Side-chain swaps in a nanobody against Buchnera MtnN

The target was 5'-methylthioadenosine/S-adenosylhomocysteine nucleosidase (MtnN) from Buchnera aphidicola subsp. Baizongia pistaciae: MKKEIKKNYRIGIIAALQQEVQILFNKLKNYKINKISNITFYIGNIHNIHVVLAKSGVGKVFSGITCALLLQKYKVKFIINIGSAGSLNKNLKPGSIIIPTNVCYHDVNLTAFGYSIGQIKNCPKTFLSNTLMLKLTEKYLFENKIKYQKKLMISGDIFIDTCEKKSLLKKRFPKAIAVDMEAAAIAHVCYQFNIPILIIKSISDSSDINAADNFKYFINLASKNSSLVTINVLQTLFKNTKNILFDNNNRC

The starting binder was a 122-residue nanobody: EVQLLESGGGEVQPGGSLRLSCAASGFTFSSYYISWYRQAPGKQREWVSTITSGGSTNYAESVKGRFTISRDNAKNTLYLQMSSLRAEDTAVYYCATHYDILTGEYYDFDYWGQGTLVTVKP

A model of the two together, with the target as the first chain:
Amino acid sequence: MKKEIKKNYRIGIIAALQQEVQILFNKLKNYKINKISNITFYIGNIHNIHVVLAKSGVGKVFSGITCALLLQKYKVKFIINIGSAGSLNKNLKPGSIIIPTNVCYHDVNLTAFGYSIGQIKNCPKTFLSNTLMLKLTEKYLFENKIKYQKKLMISGDIFIDTCEKKSLLKKRFPKAIAVDMEAAAIAHVCYQFNIPILIIKSISDSSDINAADNFKYFINLASKNSSLVTINVLQTLFKNTKNILFDNNNRC
Amino acid sequence: EVQLLESGGGEVQPGGSLRLSCAASGFTFSSYYISWYRQAPGKQREWVSTITSGGSTNYAESVKGRFTISRDNAKNTLYLQMSSLRAEDTAVYYCATHYDILTGEYYDFDYWGQGTLVTVKP
Repeated sequence: MKKEIKKNYRIGIIAALQQEVQILFNKLKNYKINKISNITFYIGNIHNIHVVLAKSGVGKVFSGITCALLLQKYKVKFIINIGSAGSLNKNLKPGSIIIPTNVCYHDVNLTAFGYSIGQIKNCPKTFLSNTLMLKLTEKYLFENKIKYQKKLMISGDIFIDTCEKKSLLKKRFPKAIAVDMEAAAIAHVCYQFNIPILIIKSISDSSDINAADNFKYFINLASKNSSLVTINVLQTLFKNTKNILFDNNNRC
Repeated sequence: EVQLLESGGGEVQPGGSLRLSCAASGFTFSSYYISWYRQAPGKQREWVSTITSGGSTNYAESVKGRFTISRDNAKNTLYLQMSSLRAEDTAVYYCATHYDILTGEYYDFDYWGQGTLVTVKP
């Protein structure tokens, strides 16, 4: 059964680092700040949409906990994961926009039990981004002549910074265009709770020997790009809320 | 229409120097991060150096201390001063911009010019 978007629905927005949340925080109106453990939540409005913005920390566990708290404590109905990613493709320079269609882990291997590489038991091979939110995002990008890629992104608790690690991931996941440390964990939590997710990333490095240096120089550019796409997607979502129906199952 | 035109390549002996230029037009040059990349025959294109809109620079480890990136915003030109050249520096050199949503200008992240060839003789 499809569900109608309502103006009073809360949207959860997750990023790992302060640089990745700062621009959205600067746009929050009538906000308050709540800390739970090392996780910071900013509760307010962007474009008259109720938003809970979360700085989770780096990696699968921090982002998974943060997502669960957004769903259970703050009762958010939709999740947007933003921030930076490393490139696995030759033409994705720092600053490039990615809106993954699906994500999976790169550091899970249950093939001894008959699962695909990257697949968790009792889960699909990949976790899907919400189709309607993808279409709204693509409409914004197309109308503004902003180039982007939409394909598989992979996640794991490893910063990819050598040619050997990069080559191994490209061999195991030939469709993957980017890698991060959070998105698959967030999507996994959303899958378990049947909550739609959208993922908006911008490239900060090329996942090679220069990755750490590139990250330091490009994190602000990547954060700006992912944040501003997200702000415009929220604005588009608000304009269309009365007639938008989300598919709240993972498969038809 | 965005144009980036690389020049200044040539043949040089090991230990020699070259200065590459990248002439830019069709966008607000001063607002963009701009990089040099290079591609040796049969290899993947690799990052060499970046200069931000504010003038901060960064370099690949393989070229640190030997290459200097700079920009002249009045002339819409990016430079790469290369010294102590080695055989492994032989490649076609490209300049490229990085997308910035705030400029609102056209950006084609797939665009690569013809580049400029640097050959360091063995």

The site comprised a helical stretch of the target, including Tyr217, Phe218, Lys224, Asn225 and Leu228, and loops carrying Lys93, Pro94 and Lys145 to Lys147. Numbering runs sequentially along each chain and follows no antibody scheme. All structures and binding outcomes here were computed, and none was measured. Each step made swaps in the reference, meaning the best nanobody so far.

Step 1 changed Asn58 to Ser in CDR2, and His98 to Tyr and Ile101 to Leu in CDR3. Predicted affinity decreased sharply, and the starting design remained the reference. Asn58 had rested against target Tyr217, His98 had hydrogen-bonded to the backbone of target Pro94, and Ile101 had sat among target Ile146, Leu228 and Val229. The variant could not be placed reliably, so the contacts could not identify a culprit.

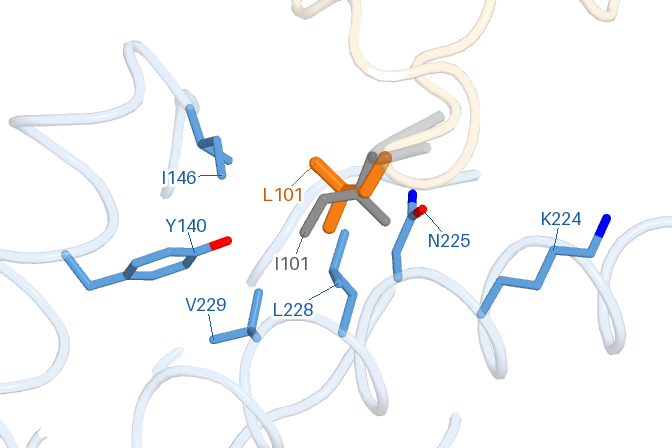
Ile101 to Leu near target Ile146, Leu228 and Val229, with the old side chain gray, the new one orange and target residues blue. These views use one predicted model apiece and draw its polar contacts as dashes; only those that persist from model to model count as bonds in the text.

Step 2 combined Ile101 to Leu, Leu102 to Ser, Thr103 to Ser and Asp108 to Tyr, all in CDR3. The set was predicted to be beneficial and became the reference. Leu101 still touched target Ile146 and Leu228 and kept the backbone hydrogen bond to target Asn225. Ser102 gave up contact with target Leu228 but hydrogen-bonded to target Lys224, a plausible partner for a hydroxyl. Tyr108 lay against target Lys147 without the former salt bridge, residue 103 had no steady contact either way, and binder Thr97 gained a backbone hydrogen bond to target Lys93. No single swap could be credited.

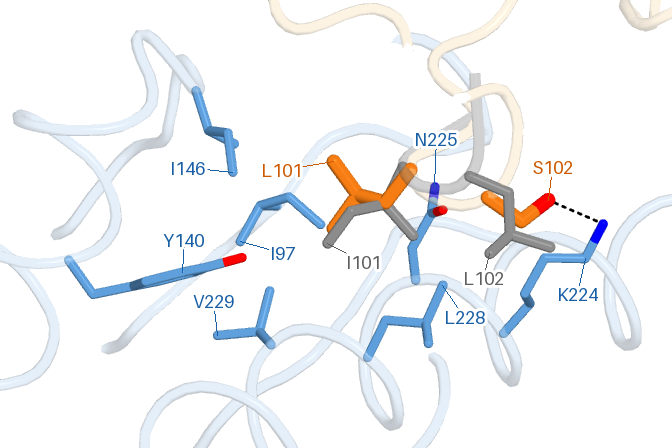
Ile101 to Leu and Leu102 to Ser, with target Ile146, Lys224, Asn225 and Leu228.

Step 3 swapped Tyr107 to Glu in CDR3. This was predicted to be deleterious, with some doubt, and was dropped. The tyrosine had only grazed target Lys145, whereas the glutamate formed a salt bridge with it. Elsewhere, binder Lys64 lost its salt bridge to target Asp213, and binder Tyr33 and Tyr37 lost contact with target Leu221 and Lys93, respectively. Those losses may have outweighed the new charge pair.

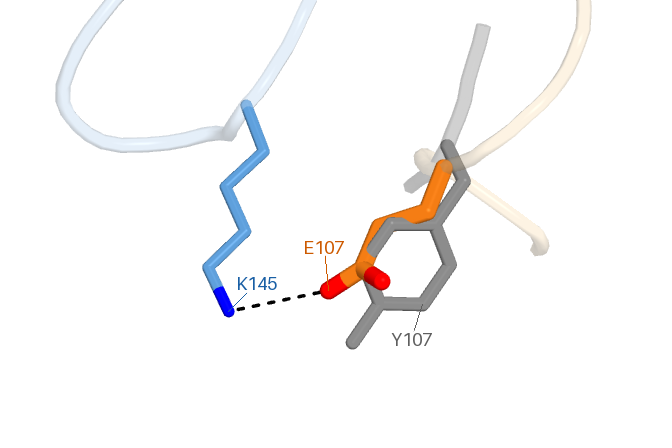
Tyr107 to Glu beside target Lys145.

Step 4 paired Ile34 to Met in CDR1 with Tyr108 to Glu in CDR3. Predicted affinity increased, and both swaps were carried forward. Residue 34 had no lasting contact with the target before or after. Glu108 lay against target Lys147 as the tyrosine had, and although an acid should suit that lysine, no salt bridge appeared. The contacts did not clearly explain the gain.

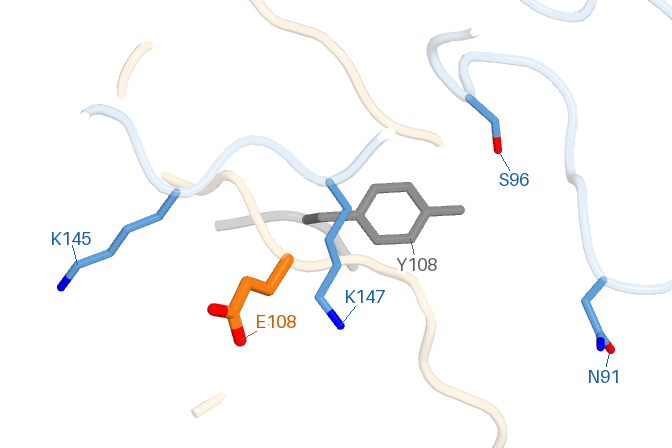
Tyr108 to Glu, with target Asn91, Ser96, Lys145 and Lys147.

Step 5 changed Tyr33 to Phe, Asn58 to Leu and Leu101 to Asn, one in each CDR. These swaps were expected to reduce affinity greatly and were discarded. In the reference, Tyr33 packed against target Phe218 and Leu221, Asn58 hydrogen-bonded to the backbone of target Asp213, and Leu101 touched target Ile146 and Leu228. Placing a polar amide on that last, greasy patch could have been costly, but the variant had no dependable binding geometry to check this against.

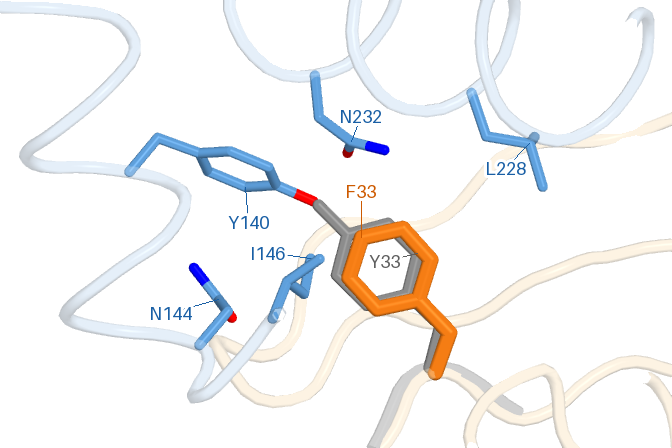
Tyr33 to Phe, with the old binder laid onto the new pose, near target Tyr140, Asn144, Ile146 and Leu228.

Step 6 swapped Ser102 to Asp and Glu108 to Asp in CDR3. The pair was predicted to be neutral, so the reference stood. Asp102 touched target Lys224 and Leu228 but lost the serine's hydrogen bond to that lysine, while the shorter acid at 108 made a salt bridge with target Lys147. Hydrogen bonds also shifted around CDR2, and gains and losses may have cancelled.

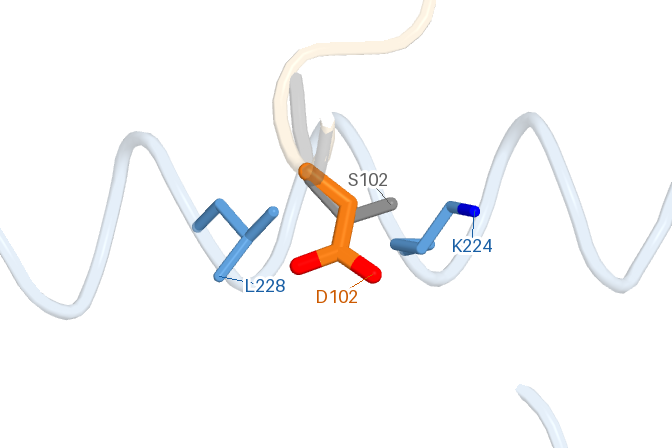
Ser102 to Asp, with target Lys224 and Leu228.

Step 7 tried Thr50 to Val in CDR2 with Glu108 to Asp. Predicted affinity was essentially unchanged, and neither was kept. Valine, which has a methyl in place of threonine's hydroxyl, touched target Tyr217 as well as Phe218. Asp108 again paired with target Lys147, but the salt bridge from binder Lys64 to target Asp213 disappeared, possibly offsetting this.

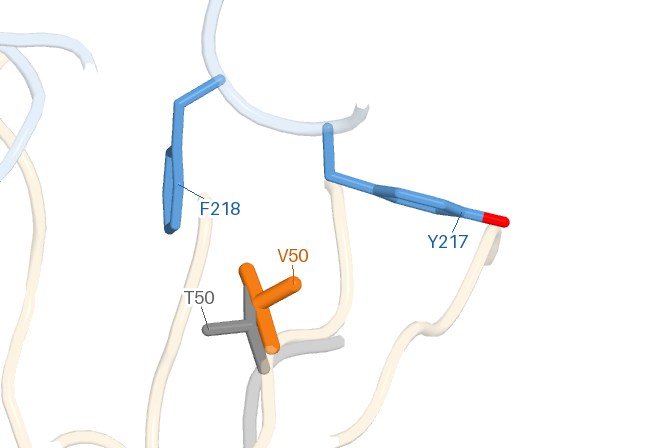
Thr50 to Val beside target Tyr217 and Phe218.

Step 8 combined Thr50 to Val and Glu108 to Asp with Thr97 to Ala in CDR3. This was expected to enhance affinity slightly, and it became the reference. Val50 packed against target Phe218, and Asp108 formed its salt bridge to target Lys147. Only Ala97 distinguished this variant from step 7, which suggested that it supplied the small edge. The contacts did not show why, since it merely brushed target Lys93 where threonine had made a backbone hydrogen bond.

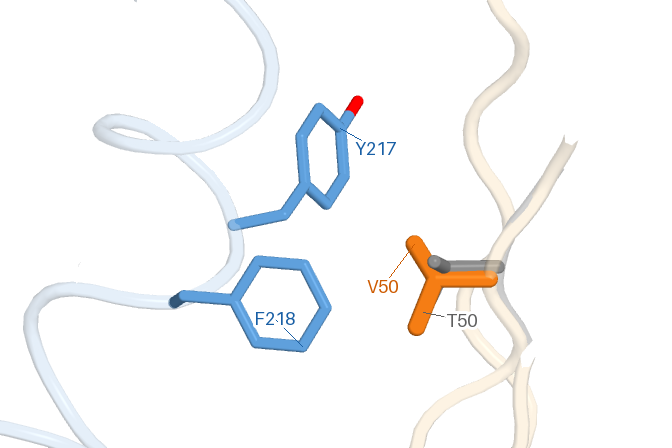
Thr50 to Val, with target Tyr217 and Phe218 drawn.

Step 9 changed Asp100 to Leu, Leu101 to Asn and Ser102 to Asp in CDR3. The combination was predicted to be strongly deleterious and was rejected. Asp100 and Ser102 had held target Lys224 through a salt bridge and a hydrogen bond, with Leu101 on the neighboring hydrophobic patch. No trustworthy pose emerged, so it was only an inference that reversing the polar and nonpolar pattern at 100 and 101 spoiled the fit.

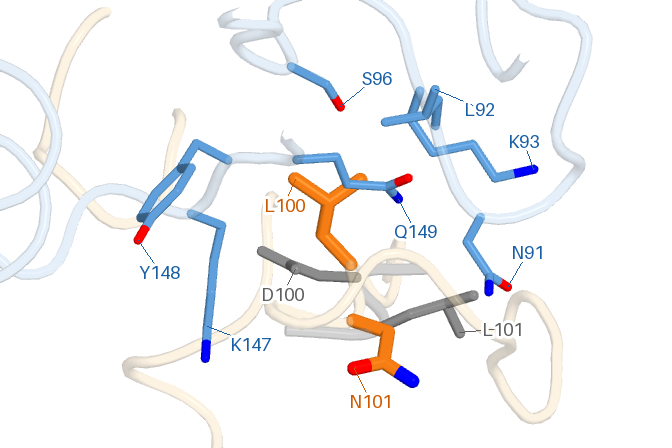
Asp100 to Leu and Leu101 to Asn, with the old binder laid onto the new pose, near target Lys93, Ser96 and Lys147.

Step 10 swapped Thr52 to Ser in CDR2, and Tyr106 to Val and Phe109 to Tyr in CDR3. Predicted affinity increased, giving a new reference. Tyr109 kept a backbone hydrogen bond to target Lys93, packed against target Ser96 and Lys147, and hydrogen-bonded to the latter's backbone, which a phenylalanine side chain cannot do. Ser52 gained a backbone hydrogen bond to target Tyr217, and residue 106 moved from target Asn144 and Ile146 to Lys145. The added hydroxyl was an attractive explanation, but it was not tested alone.

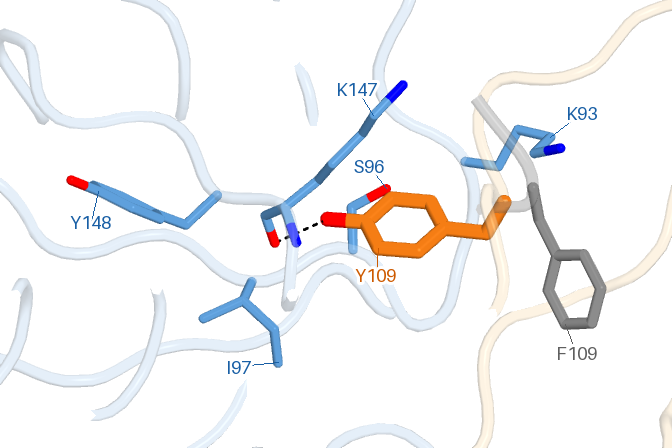
Phe109 to Tyr among target Lys93, Ser96, Lys147 and Tyr148.

Step 11 changed Tyr33 to Met in CDR1, Ile51 to Lys in CDR2 and Asp110 to Glu in CDR3. A large decrease in predicted affinity left the reference in place. Tyr33 had touched target Tyr217, Phe218 and Leu221, Ile51 had scarcely reached target Tyr217, and Asp110 had lain against target Lys147. Losing the ring, or charging a position that usually faces the nanobody core, might have been responsible, but the new pose was too uncertain to tell.

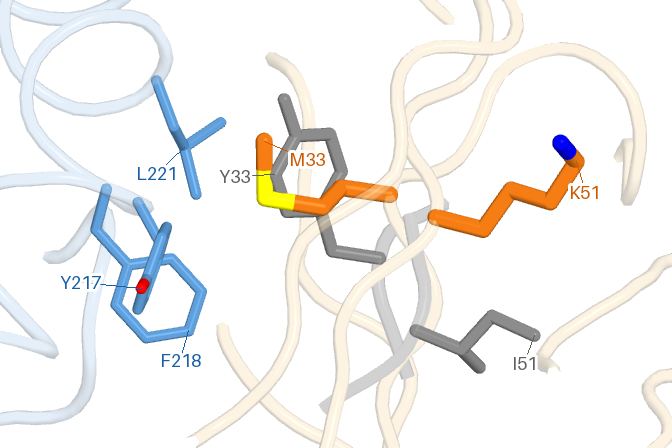
Tyr33 to Met and Ile51 to Lys, with target Tyr217, Phe218 and Leu221.

Step 12 tried Ser56 to Ile in CDR2, with Tyr99 to Leu and Ser102 to Val in CDR3. The set was expected to reduce affinity severely and was dropped. Ser56 and Tyr99 had made backbone hydrogen bonds to target Tyr217 and Asn225, respectively, and Tyr99 had also leaned on target Ile146. A valine side chain could not hydrogen-bond to target Lys224 as Ser102 had, but without a credible model of the complex the cause stayed open.

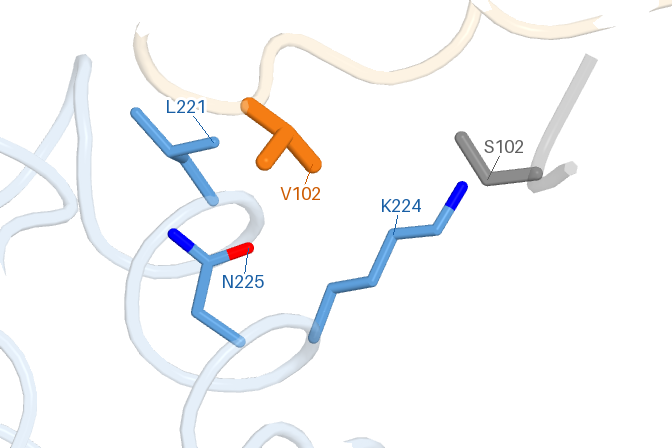
Ser102 to Val, with the old binder laid onto the new pose, near target Leu221, Lys224 and Asn225.

Step 13 changed Ser56 to Asn in CDR2, and Ala96 to Thr and Ala97 to Ser in CDR3. Together they were predicted to be beneficial, and all entered the reference. Thr96 hydrogen-bonded to target Lys93, which alanine had only packed against. Ser97 kept a backbone hydrogen bond to that lysine, which Ala97 had by then regained, and Asn56 kept the one to target Tyr217. An extra polar partner for the lysine may have helped, though the swaps were not separated.

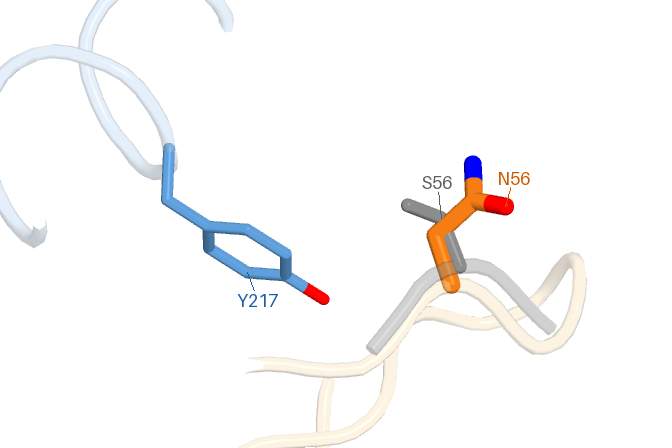
Ser56 to Asn beside target Tyr217.

Step 14 swapped Val50 to Trp in CDR2. Predicted affinity decreased, so valine stayed. Tryptophan still touched target Tyr217 and Phe218 and added a hydrogen bond to target Asn214. However, binder Ser52 and Asn56 lost their backbone hydrogen bonds to target Tyr217, and binder Tyr33 lost contact with it too. The bulky ring probably disturbed that arrangement more than the new contacts could repay.

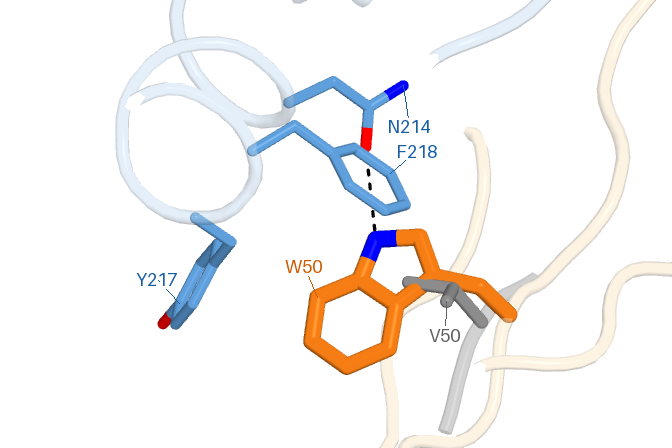
Val50 to Trp, with target Asn214, Tyr217 and Phe218.

Step 15 paired Tyr33 to Ile in CDR1 with His98 to Tyr in CDR3. This was predicted to be deleterious and was not kept. Ile33 still reached target Tyr217 and Phe218. Tyr98 packed against target Lys93, Pro94 and Phe218 but lacked histidine's hydrogen bond to the proline backbone. Binder Asp100 and Asp110 also lost packing against target Lys224 and Lys147, respectively. Either swap could have caused the decline.

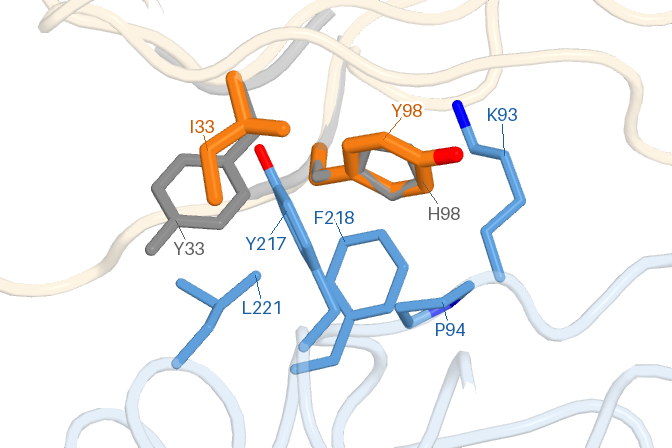
His98 to Tyr and Tyr33 to Ile, with target Lys93, Pro94, Tyr217 and Phe218.

The best design overall came from step 13, with a confidently modelled interface and far higher predicted affinity than the start. It carried Met34, Val50, Ser52, Asn56, Thr96, Ser97, Leu101, Ser102, Ser103, Val106 and Tyr109, with position 108 back at Asp: EVQLLESGGGEVQPGGSLRLSCAASGFTFSSYYMSWYRQAPGKQREWVSVISSGGNTNYAESVKGRFTISRDNAKNTLYLQMSSLRAEDTAVYYCTSHYDLSSGEVYDYDYWGQGTLVTVKP

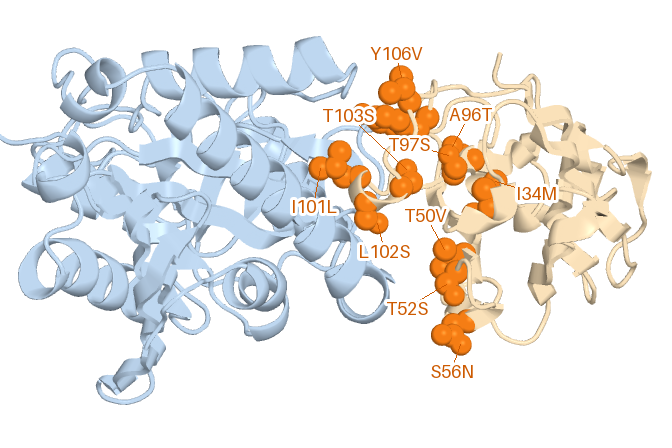
The whole final complex, with the target pale blue, the binder pale orange and side chains that differ from the start as orange spheres.

Around target Tyr217 and Phe218, the predictions favored a binder with Tyr33, His98 and a compact residue at 50, plus backbone hydrogen bonds from 52 and 56. On the patch formed by target Ile146, Leu228 and Val229, they favored an aliphatic side chain at binder 101, next to Tyr99. They also favored polar partners for the target's lysines: Thr96 for Lys93, Asp100 for Lys224, and Asp108, Tyr109 and Asp110 for Lys147.

The predictions disfavored tryptophan at binder 50 and probably glutamate at 107, even though each added a polar bond. Every variant that replaced binder Tyr33, His98, Tyr99 or Asp100, or put Asn at 101, also lost predicted affinity, although those swaps always came with others.